The target is human RNA-binding protein 12 (RBM12).

Target sequence: FCVYLKGLPFEAENKHVIDFFKKLDIVEDSIYIAYGPNGKATGEGFVEFRNEADYKAALCRHKQYMGNRFIQVHPITK

Starting antibody Fv, numbered sequentially along each chain: VH: QVQLVQSGAEVKKPGASVKVSCKASGYTFTSYYMNWVRQAPRQGLEWMGMINPSEGETRLNQKFKDRVTMTRDTSTSTVYMELSSLRSEDTAVYYCARSYWDTGSYYFDYWGQGTLVTVSS VL: DIVMTQTPLSLSVTPGQPASISCRSSESLLYTDGETYFYWYLHKPGQPPQLLIYEVSNRFSGVPDRFSGSGSGTDFTLKISRVEAEDVGVYYCMQSIELPYTFGGGTKVEIK

Predicted structure:
Amino acid sequence: FCVYLKGLPFEAENKHVIDFFKKLDIVEDSIYIAYGPNGKATGEGFVEFRNEADYKAALCRHKQYMGNRFIQVHPITK
Amino acid sequence: QVQLVQSGAEVKKPGASVKVSCKASGYTFTSYYMNWVRQAPRQGLEWMGMINPSEGETRLNQKFKDRVTMTRDTSTSTVYMELSSLRSEDTAVYYCARSYWDTGSYYFDYWGQGTLVTVSS
Amino acid sequence: DIVMTQTPLSLSVTPGQPASISCRSSESLLYTDGETYFYWYLHKPGQPPQLLIYEVSNRFSGVPDRFSGSGSGTDFTLKISRVEAEDVGVYYCMQSIELPYTFGGGTKVEIK
């Protein structure tokens, strides 16, 4: 039960992802924040949820704000 | 047809509070952020904040500190903006405006007619 | 906060002539999704503001094709190819990449 994140702030850290999905049962060690070949954050990431109910709730947080910027939450395509 | 209808003009004294309403119709009320934007005389537009009507979460412009409260009533499809500790510089027309967020953009596609709030001593 | 700076402050235009309005942002409005969160609004006398252009160059529904937007990053332009009497009002640029949302100071367009 994984989601794909877009639009993460440049300063985003695992703690910001945890707070964004507060009250949901996330797999904290699954949190991934992507960096490009130049070492700069791309604004992408992903995270896993322990159950389907929390996964569905996570998708409903699409375009909600992390700090002063909204982020996108998408289902993962295999 | 989308409509945003605001409450009528108000006259207040410094230190009082004002509560402006914005009743929405013609769309799914809980699916779109509602914003408040004001314009003081001879000045530009200023964003005050927004509310997510489904959960009631707000994001407020820090400029207004703790003076602004935004609420909603989903049973009447109405949002409210309350501004407290009024000052003369709060004299302005206050607009509600709906955010459009299809494709990831946040822009104001529909606006209420505006509510004049006059603060005079 | 992102500062939006409009020029000129006012324009007086002969009907049928072109007009051009500039807006600069203090930071890039290009987001990590490849989109640019920049908009133009028109505030006509006696009406609420109305959206003209979203995401730099896309005309909102019902906006005449004499309005065009362009730009990238921090520099943006609204052009009116032939100004008509109904185009009178104050034009505002806005950004929505970051809270608080901010507007430019406005450009008043009048008919000579």

All structures and binding outcomes here are computed predictions, not measurements.

## Trial 1: Heavy 59 and 104

With heavy p.Arg59Phe/p.Gly104Tyr, predicted binding is probably weaker, so the starting design remains the current lead. Heavy Arg59 in CDR-H2 lies against target Tyr65 and hydrogen-bonds to the backbone of target Tyr65 and Gly67, which a phenylalanine side chain cannot do. Heavy Gly104 in CDR-H3 grazes target Lys63, where tyrosine might be crowded. The variant cannot be placed reliably, so both explanations are inferences.

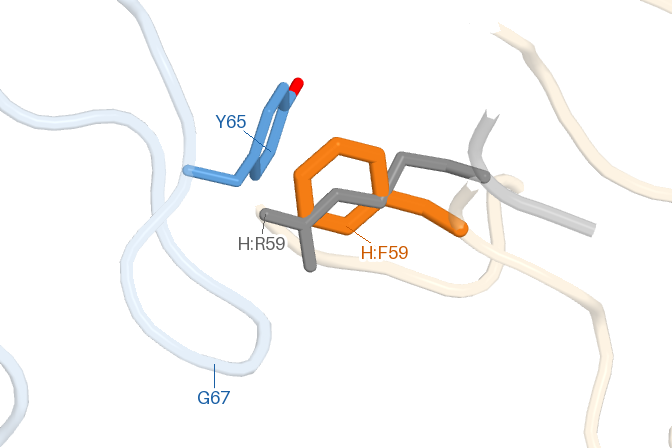
Heavy p.Arg59Phe near target Tyr65 and Gly67, with the old side chain gray, the new one orange and target residues blue. The close-ups each come from a single predicted structure, whose polar contacts are dashed; the description keeps to bonds found in a majority of the models.

## Trial 2: Heavy 35

Heavy p.Asn35His leaves predicted binding about the same and is not kept. Neither side chain at this CDR-H1 position holds a contact with the target. Elsewhere, light Glu98 gains packing against target Asn68, without evident benefit.

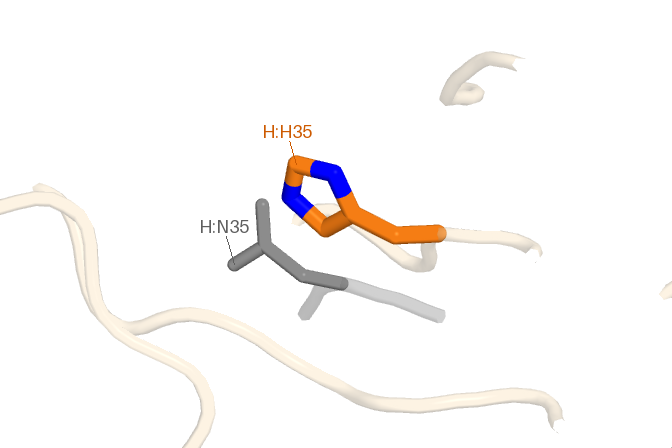
Heavy p.Asn35His, with no target residue near enough to draw.

## Trial 3: Heavy 52 and 57

After heavy p.Asn52Gln/p.Glu57Tyr, predicted binding is essentially unchanged, and the current lead stays. In CDR-H2, heavy Asn52 only brushes target Gln64, whereas the longer glutamine hydrogen-bonds to it. Heavy Glu57 has no stable partner, while tyrosine rests on target Gln64 and bonds to the target Tyr65 backbone. Heavy Arg59 loses its own bond to that backbone, so gains and losses may cancel.

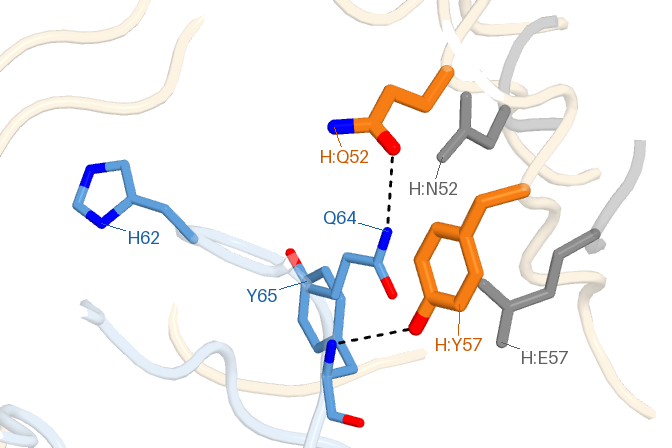
Heavy p.Asn52Gln/p.Glu57Tyr with target His62, Gln64 and Tyr65.

## Trial 4: Heavy 54

Heavy p.Ser54Asp probably weakens predicted binding and is dropped. Heavy Ser54 in CDR-H2 has no lasting contact to lose, and the variant's placement is uncertain, so the contacts offer no explanation.

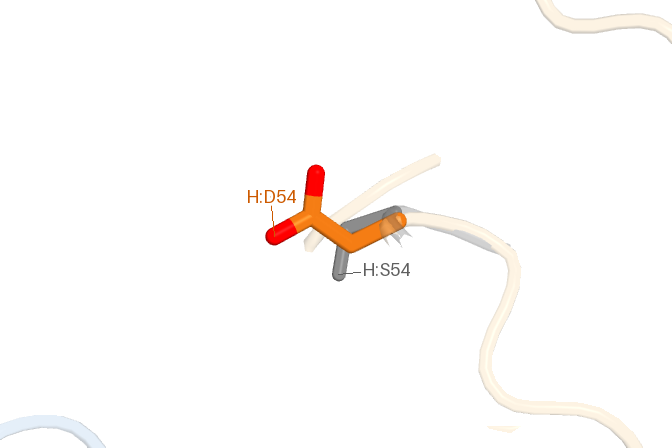
Heavy p.Ser54Asp, with the old binder overlaid on the new pose and no target residue in range.

## Trial 5: Heavy 52 and 100

Heavy p.Asn52Gln/p.Tyr100Thr gives stronger predicted binding and becomes the current lead. Heavy Gln52 only skims target Gln64 here, as asparagine does, and neither tyrosine nor threonine at heavy 100 in CDR-H3 engages the target. Light Glu98 gains packing against target Asn68, but that also happens in trial 2. An indirect effect on loop shape is possible, and neither substitution can be credited alone.

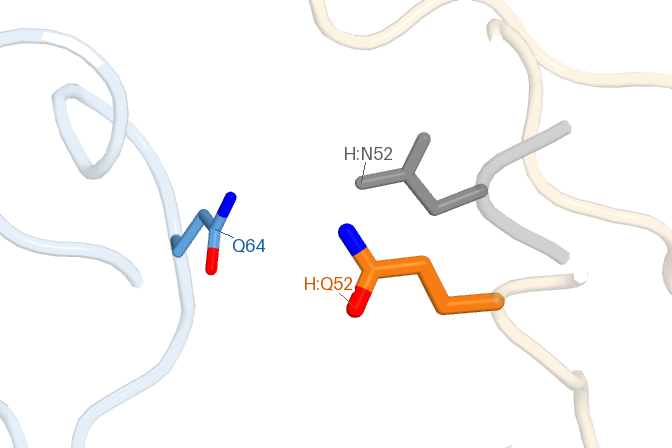
Heavy p.Asn52Gln beside target Gln64.

## Trial 6: Light 31 and 32

With light p.Tyr31Lys/p.Thr32Val, predicted binding is much weaker, and the current lead stands. In CDR-L1, light Tyr31 lies against target Phe70 and Gln72 and hydrogen-bonds to the Phe70 backbone, while light Thr32 bonds to target Gln72. The variant has no dependable pose, but losing both an aromatic ring and the threonine hydroxyl plausibly undoes this patch.

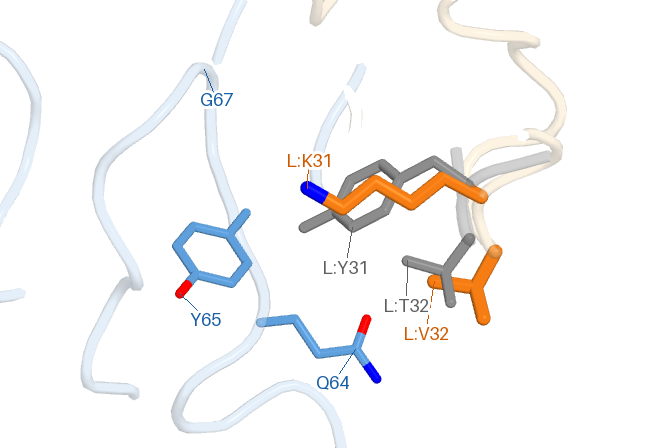
Light p.Tyr31Lys/p.Thr32Val with target Gln64, Tyr65 and Gly67, the old binder overlaid on the new pose.

## Trial 7: Heavy 100 and 105

Heavy p.Thr100Gly/p.Ser105Thr makes predicted binding much stronger, and both substitutions are carried forward. Neither CDR-H3 position holds the target before or after. However, neighboring heavy Trp101 now packs against target Gln64 and hydrogen-bonds to it, although light Glu27 loses a salt bridge to target Arg69. Glycine's flexibility and threonine's branching may let the loop seat its tryptophan better.

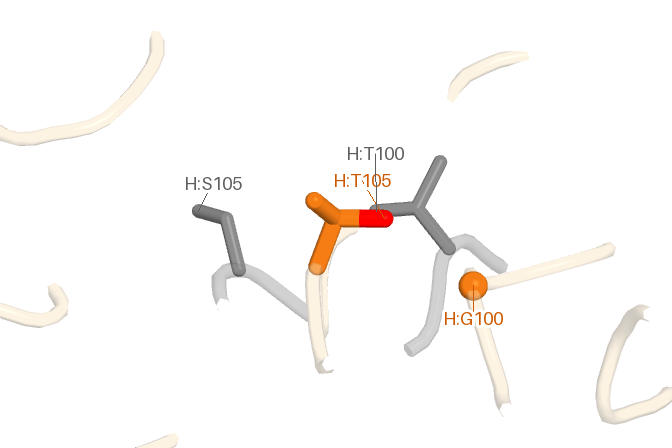
Heavy p.Thr100Gly/p.Ser105Thr, with no target residue close enough to show.

## Trial 8: Heavy 106 and light 31, 32 and 37

Combining heavy p.Tyr106Leu with light p.Tyr31Gln/p.Thr32His/p.Tyr37Ala yields much weaker predicted binding, so none is kept. All three tyrosines press against target Phe70 in the current lead. Heavy Leu106 still reaches it but loses the packing with target Tyr65 and the bond to the target Lys63 backbone. Light Ala37 hardly reaches target Phe70 and no longer bonds to Lys63.

Light Gln31 retains contact with target Phe70 and Gln72, and light His32 with target Lys6 and Gln72. New contacts also form elsewhere, but they apparently cannot replace the aromatic enclosure.

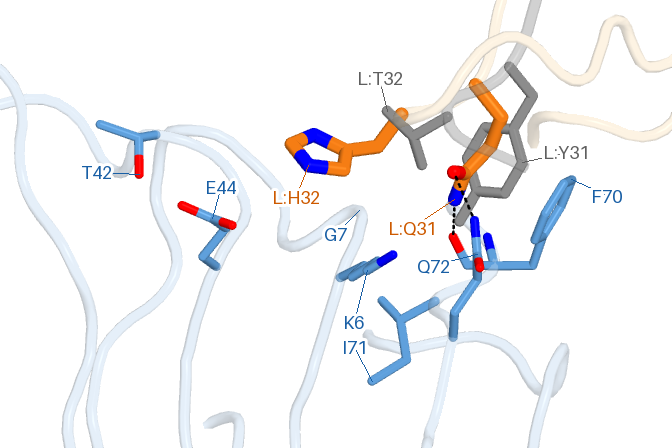
Light p.Tyr31Gln/p.Thr32His among target residues including Lys6, Gly7, Phe70 and Gln72.

## Trial 9: Heavy 50 and 59, light 37 and 99

For heavy p.Met50Val/p.Arg59Trp plus light p.Tyr37Ile/p.Leu99Ser, predicted binding is far weaker, and the set is discarded. Heavy Met50, heavy Arg59 and light Leu99 surround target Tyr65, while light Tyr37 meets target Lys63 and Phe70. No reliable pose emerges. The smaller side chains may leave gaps, and tryptophan is unlikely to reproduce arginine's bonds to the target backbone.

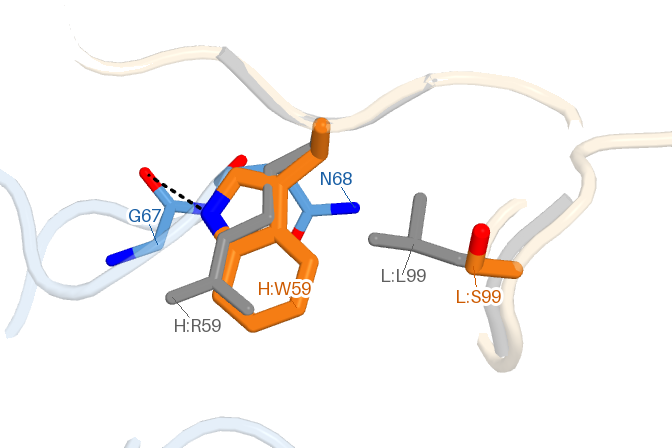
Heavy p.Arg59Trp and light p.Leu99Ser with target Gly67 and Asn68, the old binder superimposed on the new pose.

## Trial 10: Heavy 54 and 105

Heavy p.Ser54Asp/p.Thr105Tyr results in weaker predicted binding and is not adopted. Neither position has a steady target partner in either design. Heavy Trp101 loses its hold on target Gln64 while light Glu27 regains its bridge to target Arg69, reversing the changes of trial 7. A bulky heavy Tyr105 may shift CDR-H3, but heavy Asp54 is probably unfavorable even alone.

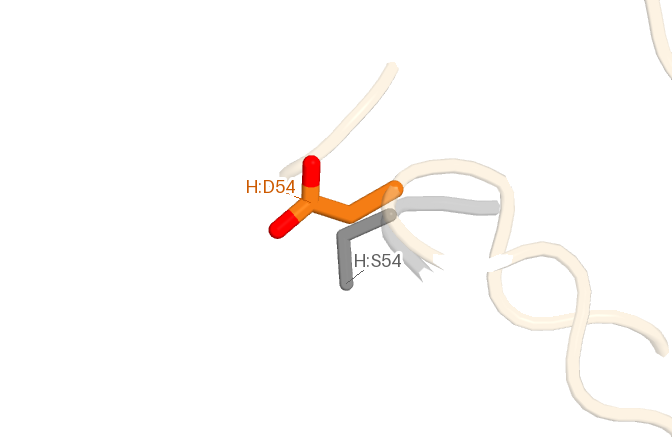
Heavy p.Ser54Asp, with no target residue within drawing distance.

## Trial 11: Heavy 100 and 105, light 55, 56 and 60

With heavy p.Gly100Arg/p.Thr105Asp and light p.Glu55Leu/p.Val56Gly/p.Phe60Ala, predicted binding is stronger, making this the current lead. None of these CDR-H3 and CDR-L2 residues, old or new, contacts the target consistently. The heavy Gly104 backbone gains a hydrogen bond to target Lys63, while heavy Trp101 gives up its side-chain bond to target Gln64. The benefit seems indirect and cannot be assigned to one substitution.

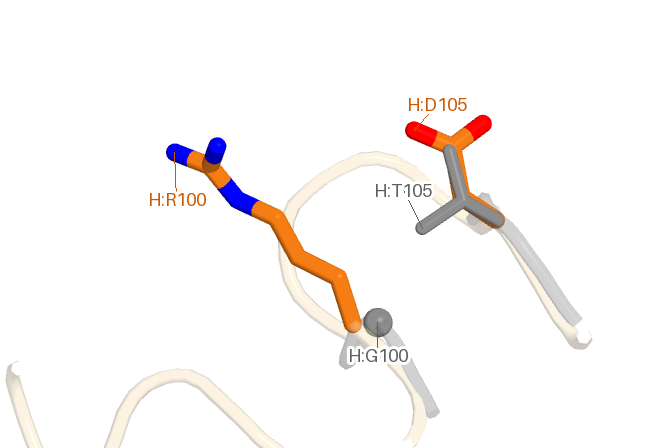
Heavy p.Gly100Arg/p.Thr105Asp, with no target residue near enough to appear.

## Trial 12: Light 32, 97 and 99

Light p.Thr32Asn/p.Ile97Gln/p.Leu99His greatly weakens predicted binding, leaving the current lead in place. Light Thr32 hydrogen-bonds with target Lys6 and Gln72. In CDR-L3, light Ile97 leans on target Arg69, and light Leu99 on target Tyr65 and Asn68. More polar replacements may suit these packing sites poorly, though the variant's pose is too uncertain to confirm it.

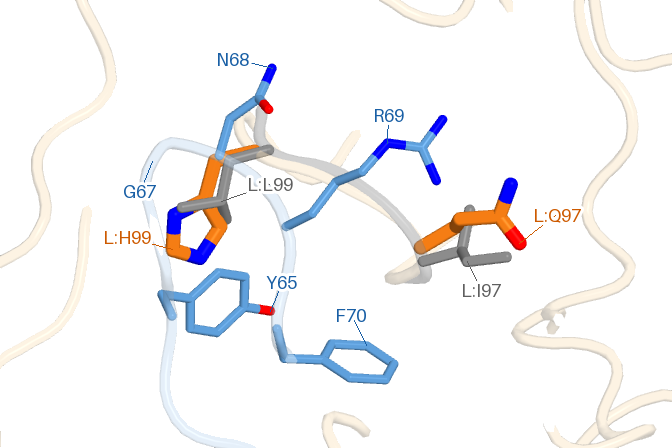
Light p.Ile97Gln/p.Leu99His with target Tyr65, Gly67, Asn68, Arg69 and Phe70.

## Trial 13: Heavy 57 and light 97

Heavy p.Glu57Asp together with light p.Ile97Ser gives much weaker predicted binding, and neither is retained. Heavy Asp57 turns a marginal contact with target Lys22 into a salt bridge. Light Ser97, however, loses isoleucine's packing against target Arg69 and merely grazes target Phe70, while light Tyr31 slips off target Gly7 and Gln72. Lost packing plausibly outweighs the added charge pairing.

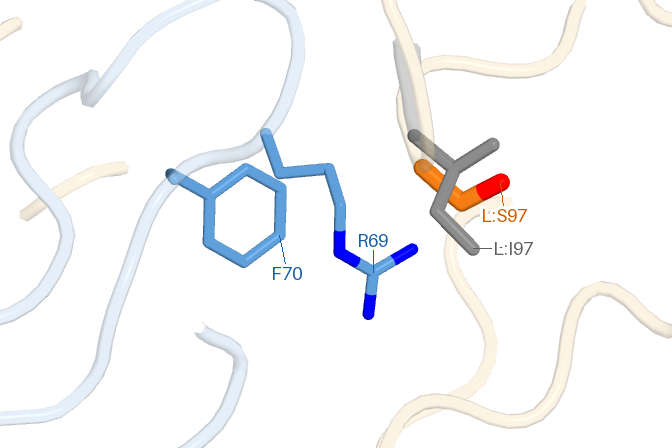
Light p.Ile97Ser beside target Arg69 and Phe70.

## Trial 14: Heavy 56 and 100

After heavy p.Gly56Asp/p.Arg100Gly, predicted binding is about level, so the current lead is unchanged. Neither position engages the target before or after. Heavy Trp101 recovers its side-chain bond to target Gln64, while light Asp33 loses a salt bridge to target Lys63. This suggests that arginine is not essential at heavy 100.

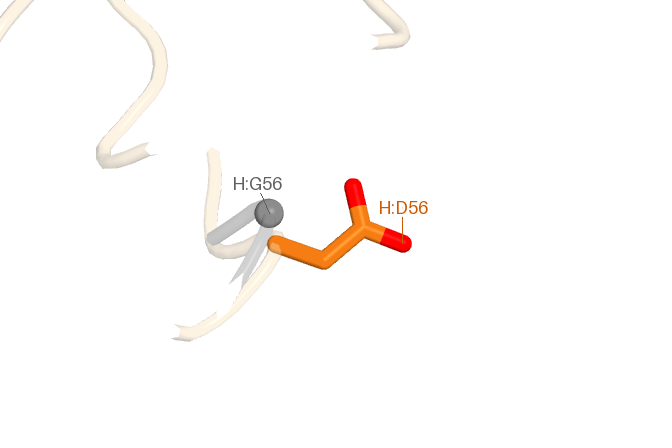
Heavy p.Gly56Asp, with no target residue close enough to draw.

## What this target wants from a binder

The best design comes from trial 11, with much stronger predicted binding than the start and a moderately confident modelled interface. It carries heavy p.Asn52Gln/p.Tyr100Arg/p.Ser105Asp and light p.Glu55Leu/p.Val56Gly/p.Phe60Ala.

Final sequence: VH: QVQLVQSGAEVKKPGASVKVSCKASGYTFTSYYMNWVRQAPRQGLEWMGMIQPSEGETRLNQKFKDRVTMTRDTSTSTVYMELSSLRSEDTAVYYCARSRWDTGDYYFDYWGQGTLVTVSS VL: DIVMTQTPLSLSVTPGQPASISCRSSESLLYTDGETYFYWYLHKPGQPPQLLIYLGSNRASGVPDRFSGSGSGTDFTLKISRVEAEDVGVYYCMQSIELPYTFGGGTKVEIK

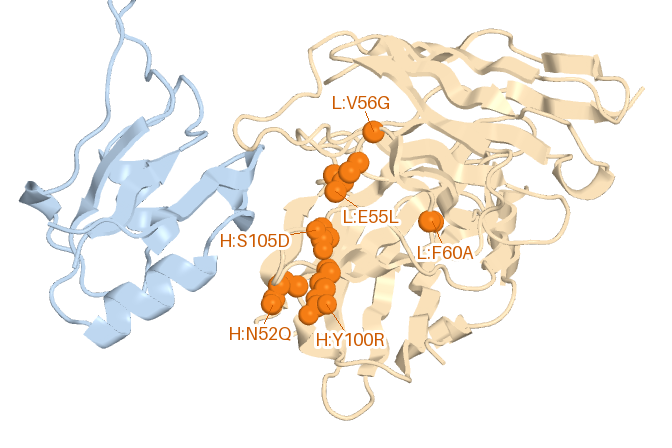
The final complex, with the target pale blue, the binder pale orange and side chains that differ from the start as orange spheres.

The predictions favor enclosing two target rings. Target Phe70 is best served by tyrosines at heavy 106, light 31 and light 37, which combine packing with hydrogen bonding. Target Tyr65 suits hydrophobic heavy Met50 and light Leu99, a hydrogen bond from light Tyr101, and heavy Arg59 as a donor to the backbone.

Around this core, the predictions favor nonpolar light Ile97 and acidic light Glu98 at target Arg69, acidic light Asp33 at target Lys63, small polar light Thr32 at target Gln72, and aromatic heavy Trp101 against target Gln64.

Every predicted gain comes from positions with little or no direct contact, always including a change at heavy 100 among others. The predictions argue against stripping the aromatic rings, making the CDR-L3 packing residues polar, or trading packing for peripheral salt bridges, and probably against aspartate at heavy 54.